Mutational analysis of a minibinder against a bacterial N-acetyltransferase

The target was a bacterial N-acetyltransferase, or possibly one domain of it.

Target sequence: MITNNKFFIHESSYLDENVEIGEGTKIWHFSHIQSGSIIGENCSIGQNVNISNNVKIGDHVKIQNNVSVYEGVELADYVFCGPSMVFTNIKVPRSEFPQKGSANYVKTIVKKSASIGANASILCGITIGEYAMIGSGTVVTKDVPDYALVIGNPGKVVGLVDKKGNKVQ

Starting binder sequence: SEEELNRAILQGALEIIKNLGKKSKEENLARLRAMFDALPDTEAGREMKLYVYNVYPMVLQEFGEDAAKNPAARRMKEEAQ

Modelled complex:
């Protein structure tokens, strides 16, 4: 267990050079934070989490177990990433024709206080609006408006949530 | 009463979400504008205006349009604040 006076990182986790991590953030077991990434204050990074190169994560973000935050993804403050949810960063991947390098990574933005449920999949090139709620197992294929509740495969807006995440009745 | 009005308008907005591909863009947007305008300038009414205006971009997105570039959507957002 490795702890300093600014943030906590479990000894089984690896921190590359040139990483910034804010005060109060906790990084649990078997995680890797790659070079150039910035993680804000009071975040919770679960087990088996990969934060790729040059990723920007805001304050009070919670990333549950088994999530990879690839280069091209930005997470604003108070974002919640449920366990085993999936980001992508290449729209048309072909192993025969590799698209290596940061210039090829398609940007995904998750805005303030949005929540992404367990096992949800987020296609790259999408903006998820503020306070949006993505249901567990949802496949998000289009931008998600602020406060939208999105469920299904393909994901569809089925309602609204309030700031606390309760369905607006 | 005001409570009855607000509930009816919220249910109408939620029905638009439920039936997004089933009515024309123009019909849905006109309904949303009318609902927004019917809400009183009270604290509860302004809260309901926030929910109604948030449905507007959902309708626009269903028809492939970007609410950030839509002047009517921006005006409604400003009025809701």
């Amino acid at each position: 267990m490795i702890t300093n006076n600014k943030f906590f990182i479990h000894e089984s986790s690896y921190l590359d050079e040139n990483v910034e991590i804010g005060e109060g953030t906790k990084i649990w077991h078997f995680s890797h934070i790659q070079s150039g990434s910035i993680i804000g204050e009071n975040c919770s990074i679960g087990q088996n989490v990969n934060i790729s190169n040059n990723v920007k994560i805001g304050d009070h973000v919670k990333i549950q177990n088994n999530v990879s935050v690839y280069e091209g993804v930005e997470l604003a403050d108070y974002v919640f990433c449920g366990p085993s949810m999936v980001f992508t960063n290449i729209k048309v991947p072909r192993s025969e024709f590799p698209q290596k390098g940061s210039a090829n990574y398609v940007k995904t933005i998750v805005k303030k206080s949005a929540s992404i449920g367990a096992n949800a999949s987020i296609l790259c090139g999408i903006t998820i609006g503020e306070y949006a709620m993505i249901g567990s197992g949802t496949v998000v294929t289009k931008d998600v408006p602020d406060y939208a509740l999105v469920i299904g495969n393909p994901g569809k807006v089925v309602g609204l949530v309030d700031k606390k995440g309760n369905k607006v009745q | 009463s005001e409570e009855e009005l607000n509930r009816a308008i919220l249910q109408g907005a939620l029905e638009i979400i439920k039936n997004l591909g089933k009515k024309s863009k123009e019909e849905n947007l006109a309904r949303l504008r009318a609902m927004f305008d019917a809400l009183p300038d009270t604290e509860a009414g302004r809260e309901m205006k926030l929910y109604v205006y948030n449905v507007y971009p959902m309708v626009l997105q269903e028809f492939g349009e970007d609410a950030a570039k839509n002047p009517a959507a921006r005006r409604m957002k400003e009025e809701a604040q």

All structures were modeled, and every effect on binding is a prediction rather than a measurement.

Round 1 introduced Q61->K into the starting binder, the initial parent sequence. Binder Q61 had hydrogen-bonded to the backbone of target D143 and rested against P145. The predicted effect on affinity was detrimental, and the mutation was dropped. No reliable pose emerged, but lysine may have been a poor substitute for the hydrogen-bonding amide.

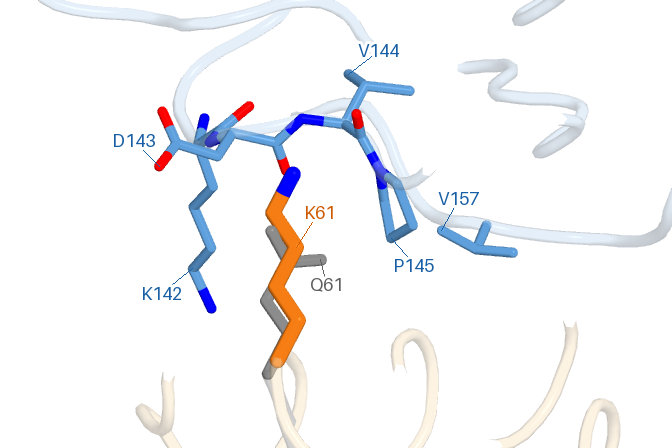
Q61->K overlaid on the earlier pose, with the old side chain gray, the new one orange and target K142, D143, V144, P145 and V157 blue. Only one of the repeated predictions is pictured each time, with dashes for its possible hydrogen bonds; the text follows the consensus of the predictions, so the two can differ.

Round 2 tested L10->F/Q11->H/L14->V/M58->E. On the target, L10 had contacted V168 and Q169, Q11 had hydrogen-bonded to the Q169 backbone, and L14 had grazed L160, V168 and Q169. Binder M58 had lain against target P145, A148, V157 and L160. Modeled binding moved downward, so the parent sequence stood. The variant could not be placed confidently. A carboxylate in the nonpolar surroundings of position 58 was a plausible cause, though not an isolated one.

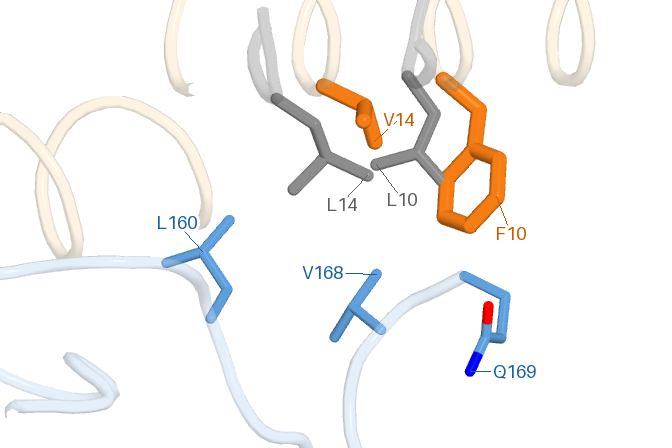
L10->F/L14->V overlaid on the earlier pose, with target L160, V168 and Q169.

Round 3 made S1->G/I17->Q/K23->F/N54->A. Binder I17 had covered target V157 through L160 and N54 had touched target Y147, while S1 and K23 lacked stable contacts. The variant was predicted to be strongly affinity-enhancing and became the parent sequence. Q17 only brushed the target strand, and A54 kept the Y147 contact. Binder Y53 gained a hydrogen bond to target D146, and binder K77 formed a salt bridge with target E130 while approaching the like-charged K111. These new bonds may have contributed, but no single mutation could be credited.

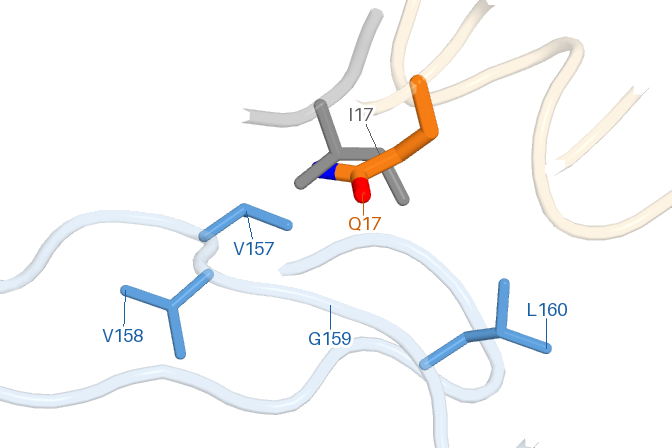
I17->Q with target V157, V158, G159 and L160.

In round 4, A44->E altered a helix 3 residue with no persistent target contact. The expected effect on affinity was severely detrimental, and A44 was retained. The model gave no dependable pose, and the contacts did not explain the loss.

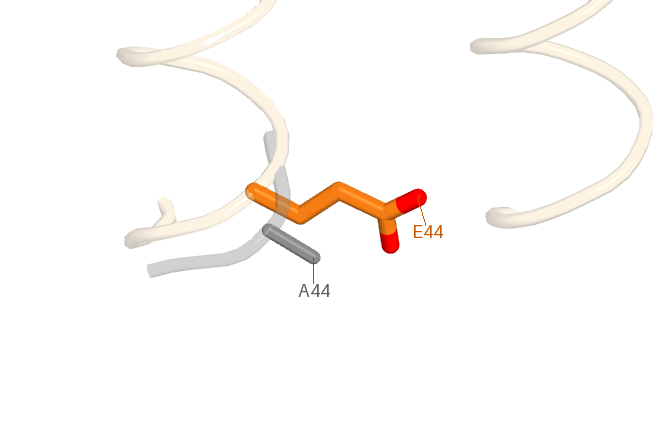
A44->E, with no target residue close enough to draw.

Round 5 combined E47->Q/L50->K/E78->A. Of these residues only L50 had reached the target, lightly, at Y147 and K163. Computed binding fell sharply, and the set was discarded. With the pose uncertain, the loss could not be assigned among the three charge changes.

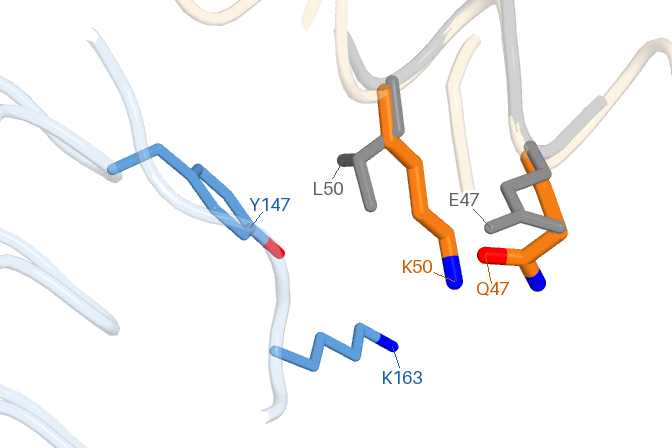
E47->Q/L50->K overlaid on the earlier pose, with target Y147 and K163.

Round 6 tested F23->Y/Y51->R/P57->V. Binder Y51 had packed against target L160, D162 and V168, and P57 against target P145; F23 had no regular partner. The variant was predicted to be strongly affinity-lowering and was not kept. It had no trustworthy pose. Placing charged arginine beside nonpolar target side chains was one possible cause.

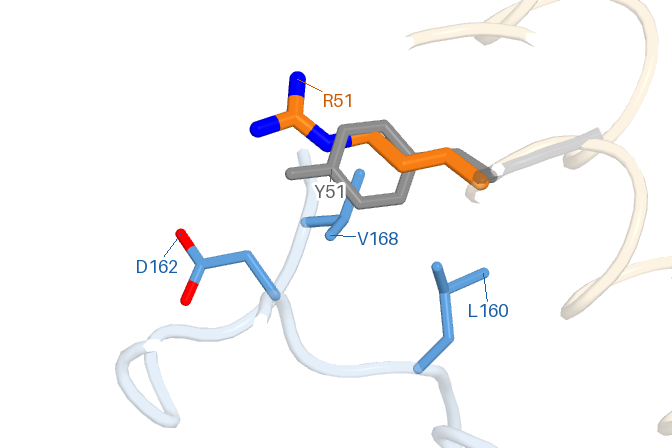
Y51->R overlaid on the earlier pose, with target L160, D162 and V168.

Round 7 applied L50->K alone, replacing the leucine that skimmed target Y147 and K163. The predicted effect was highly detrimental, leaving the parent sequence unchanged. K50 sat near target K163, suggesting charge repulsion in this pose. Binder Y51 gained contact with target Y147, but the bonds from binder Y53 and K77 to target D146 and E130, respectively, were lost.

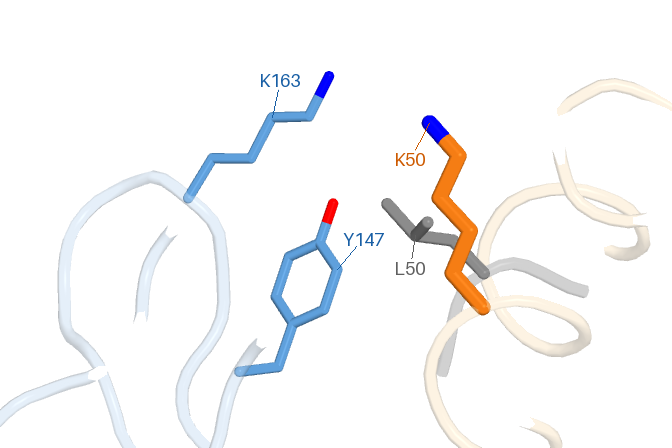
L50->K with target Y147 and K163.

Round 8 made E47->Q/K49->R at two positions without lasting target contacts. Per the model, binding moved far downward, and the pair was rejected. No convincing pose was found, and the contacts offered no reason why such conservative changes cost so much.

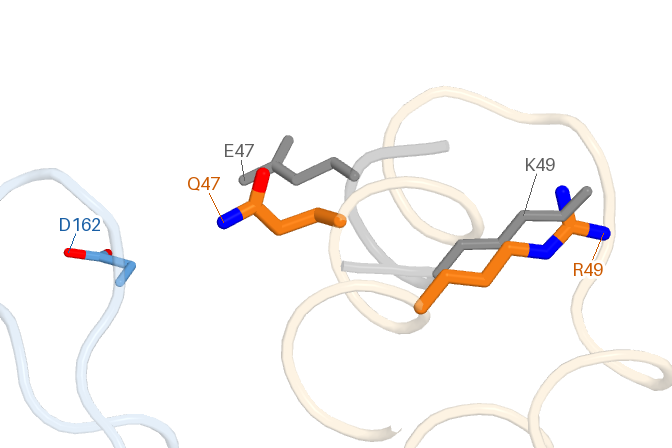
E47->Q/K49->R with target D162.

Round 9 tested L14->H/Q17->T/D66->K/K77->H. On the target, L14 had contacted L160, V168 and Q169, Q17 had brushed V157 through G159, and D66 had lain near the like-charged D143. Binder K77 had formed salt bridges with target E130 and D146, close to K111. The variant was computed to be strongly affinity-lowering and was set aside. Its pose was unresolved. Histidine, polar and mostly neutral, may have replaced neither the packing of L14 nor the charge of K77.

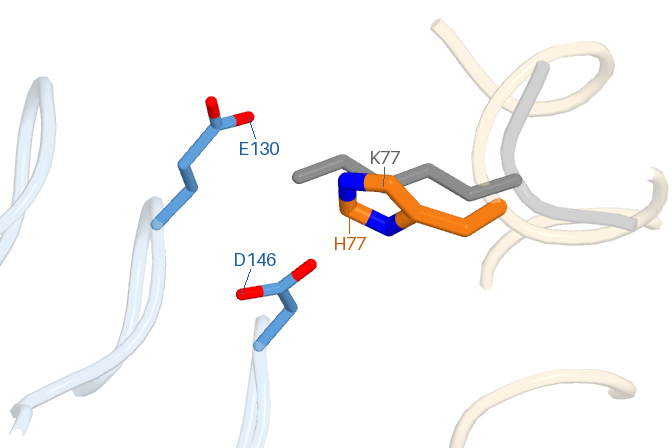
K77->H with target E130 and D146.

Round 10 combined E47->Q/L50->K/P57->V. E47 had lacked a stable partner, L50 had grazed target Y147 and K163, and P57 had rested on target P145. The predicted effect on affinity was beneficial, and all three were carried forward. In a shifted pose, K50 formed salt bridges with target E130 and D146, Q47 hydrogen-bonded to target Y147, and both packed against that tyrosine. V57 stayed on P145, joined by binder Y53, which lost its bond to D146. Binder Y51 traded target D162 for Y147 and a hydrogen bond to the V161 backbone, while binder L14 left target Q169. Each mutation had previously appeared in a rejected variant, so the benefit probably depended on their combination, which let K50 reach acidic partners.

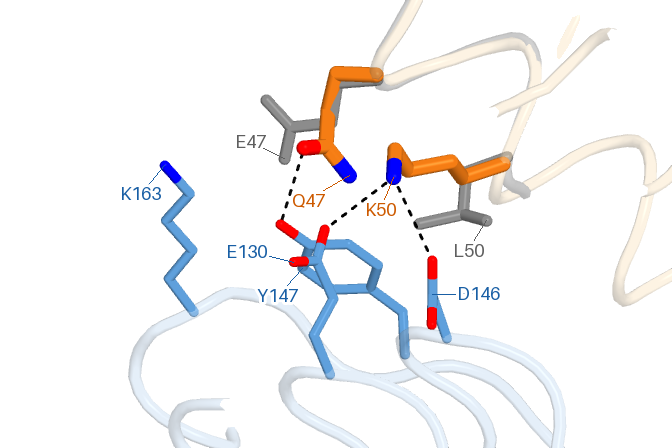
E47->Q/L50->K, with the earlier binder overlaid on the new pose, beside target E130, D146, Y147 and K163.

Round 11 made K50->H/Y51->L/A54->M/D66->Y. On the target, K50 had engaged E130, D146 and Y147; Y51 had met Y147, L160, V161 and V168; A54 had touched P145; and D66 had touched K142. Modeled binding dropped steeply, and the parent sequence was retained. No pose could be assigned with confidence. Lost salt bridges at position 50 or crowding at 54 could have been responsible.

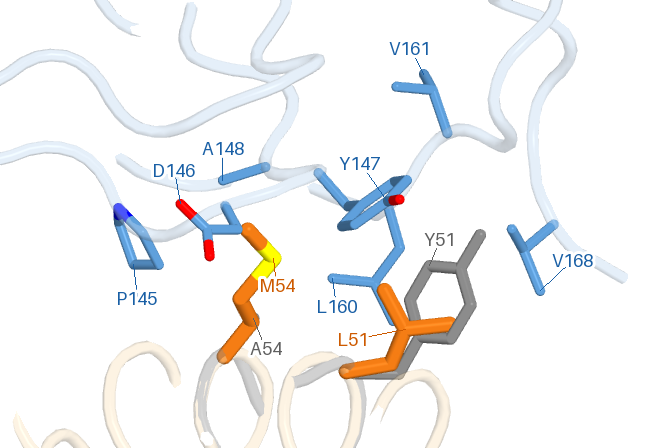
Y51->L/A54->M overlaid on the earlier pose, with target residues including P145, Y147, L160 and V168.

Round 12 tested M58->V/D66->Y. Binder M58 had spanned target V157, V158 and G159, and D66 had contacted target K142. The variant was predicted to be affinity-lowering and was dropped. V58 reached only V157, and Y66 had no steady partner. The pose shifted, breaking the binder's Q47 hydrogen bond and both K50 salt bridges. New contacts from binder L14, Q17 and Q61 apparently did not compensate. Valine may have been too short, although the two mutations were not separated.

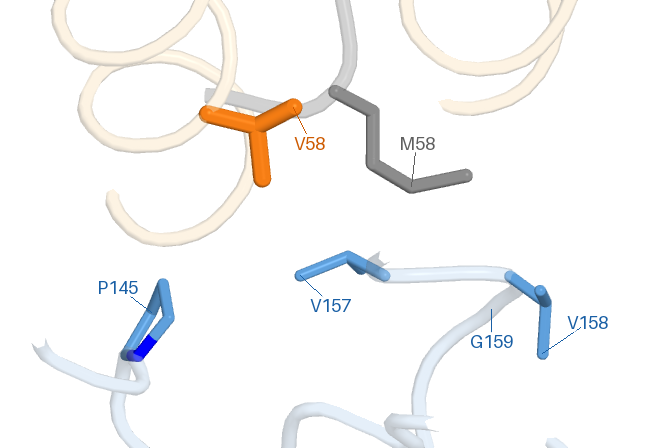
M58->V with target P145, V157, V158 and G159.

In round 13, A13->L changed a helix 1 residue that made no consistent target contact. The computed effect was beneficial, and the mutation entered the parent sequence. L13 also lacked such contact, but binder L14 regained target Q169 and binder V55 met target L160. The benefit was presumably indirect, perhaps through altered packing of the binder's helices.

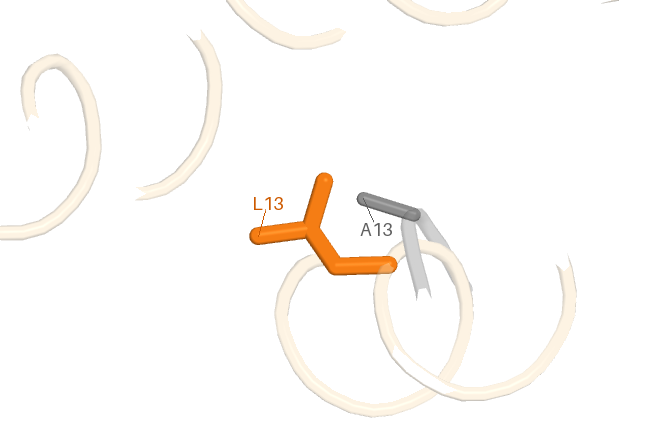
A13->L, with no target residue within drawing range.

Round 14 made Q47->E/Y51->K. Q47 had hydrogen-bonded to target Y147, while Y51 had packed against target Y147, L160 and V168 and bonded to the V161 backbone. Predicted binding moved downward, and neither was kept. E47 preserved the hydrogen bond but lay near the like-charged target E130. K51 retained only Y147 and L160, and binder K50 lost its bridge to target D146. Repulsion at 47, or a charge against nonpolar surface at 51, may have been the cost.

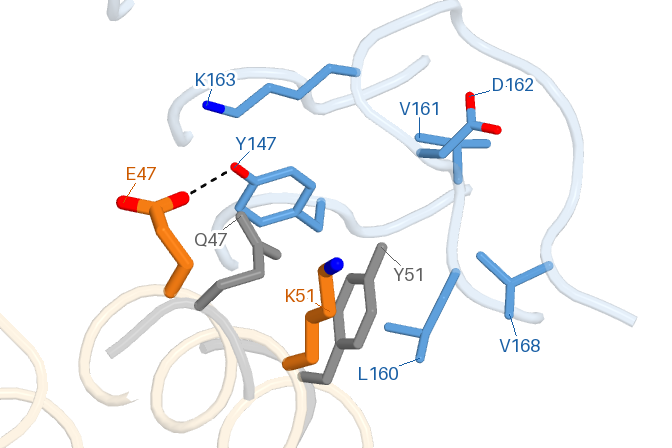
Q47->E/Y51->K with target Y147, L160 through K163, and V168.

Round 15 tested L10->W, where the leucine had contacted target V168. The variant was modeled as affinity-lowering, so L10 remained. W10 reached target L160 and Q169 as well as V168, so lost contact did not explain the result. The bulky ring may have fitted less comfortably.

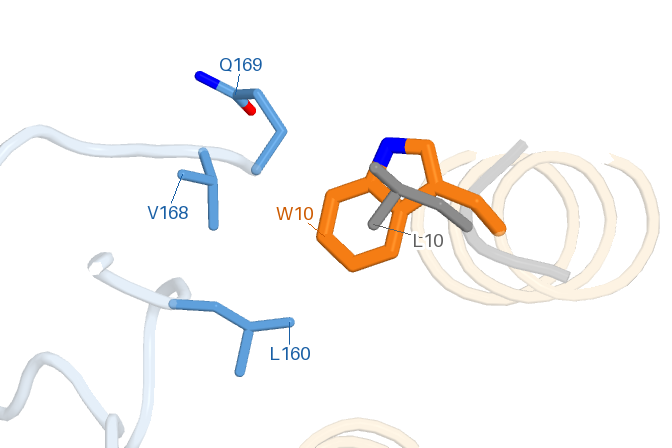
L10->W with target L160, V168 and Q169.

Round 16 combined P40->K/Y51->M. Loop residue P40 had no stable target contact, whereas Y51 had engaged target Y147, L160, V168 and the V161 backbone. The expected effect on affinity was beneficial, and both were adopted. K40 found no steady partner, and M51 kept Y147 and L160. The binder's Q47 hydrogen bond to target Y147 and its K50 bridge to target D146 were lost, so the contacts did not account for the gain. Methionine may have suited this nonpolar patch better than lysine had, but its effect was not separated from that of K40.

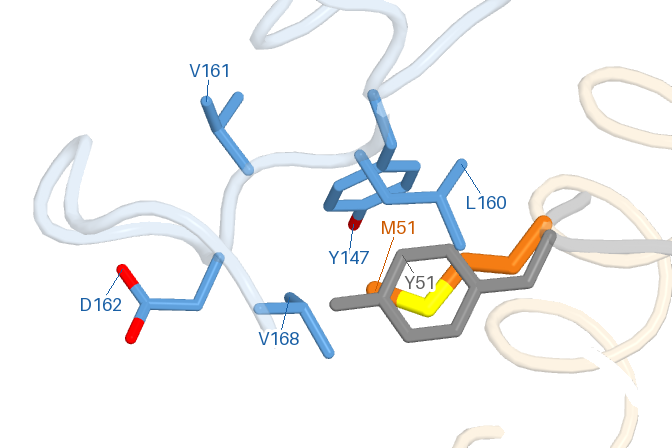
Y51->M with target Y147, L160, V161, D162 and V168.

The round 16 variant was the best overall and was predicted to bind far better than the starting design. It carried S1->G/A13->L/I17->Q/K23->F/P40->K/E47->Q/L50->K/Y51->M/N54->A/P57->V.

Final binder sequence: GEEELNRAILQGLLEIQKNLGKFSKEENLARLRAMFDALKDTEAGRQMKKMVYAVYVMVLQEFGEDAAKNPAARRMKEEAQ

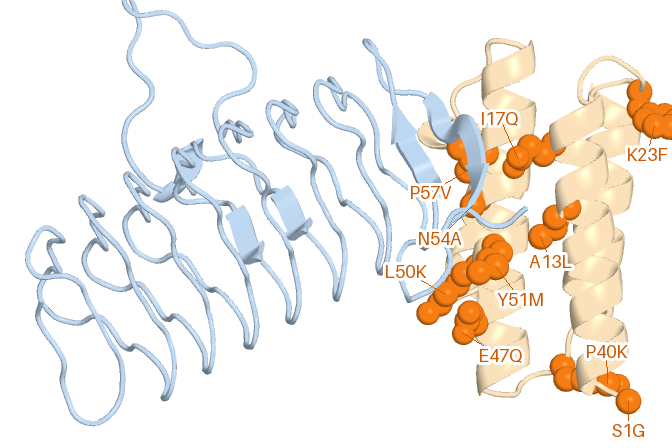
The final complex, with the target pale blue, the binder pale orange and side chains differing from the start as orange spheres.

Overall, the predictions favored a largely nonpolar helix 3 face edged with polar groups. In the confidently modeled final interface, binder M51 and V55 met target L160, binder Y53, A54 and V57 gathered on target P145, and the long side chain of binder M58 covered target V157 through G159. Binder Q47, K50 and M51 packed against target Y147, while the helix 1 leucines at 10 and 14 met target V168. At the edges, binder K50 and K77 formed salt bridges with target E130 and D143, respectively, binder Q61 hydrogen-bonded to the target V157 backbone, and binder D66 touched target K142.

The preferred designs had neutral amides at binder positions 47 and 61, tyrosine or methionine at 51 and leucine at 13, with lysine at 50 only where it could reach the target's acidic residues and avoid K163. The predictions disfavored tryptophan at 10, glutamate at 44 and lysine at 61. Less certainly, because these were tested only in combination, they also disfavored a positive charge at 51, bulk at 54 and a short or acidic side chain at 58.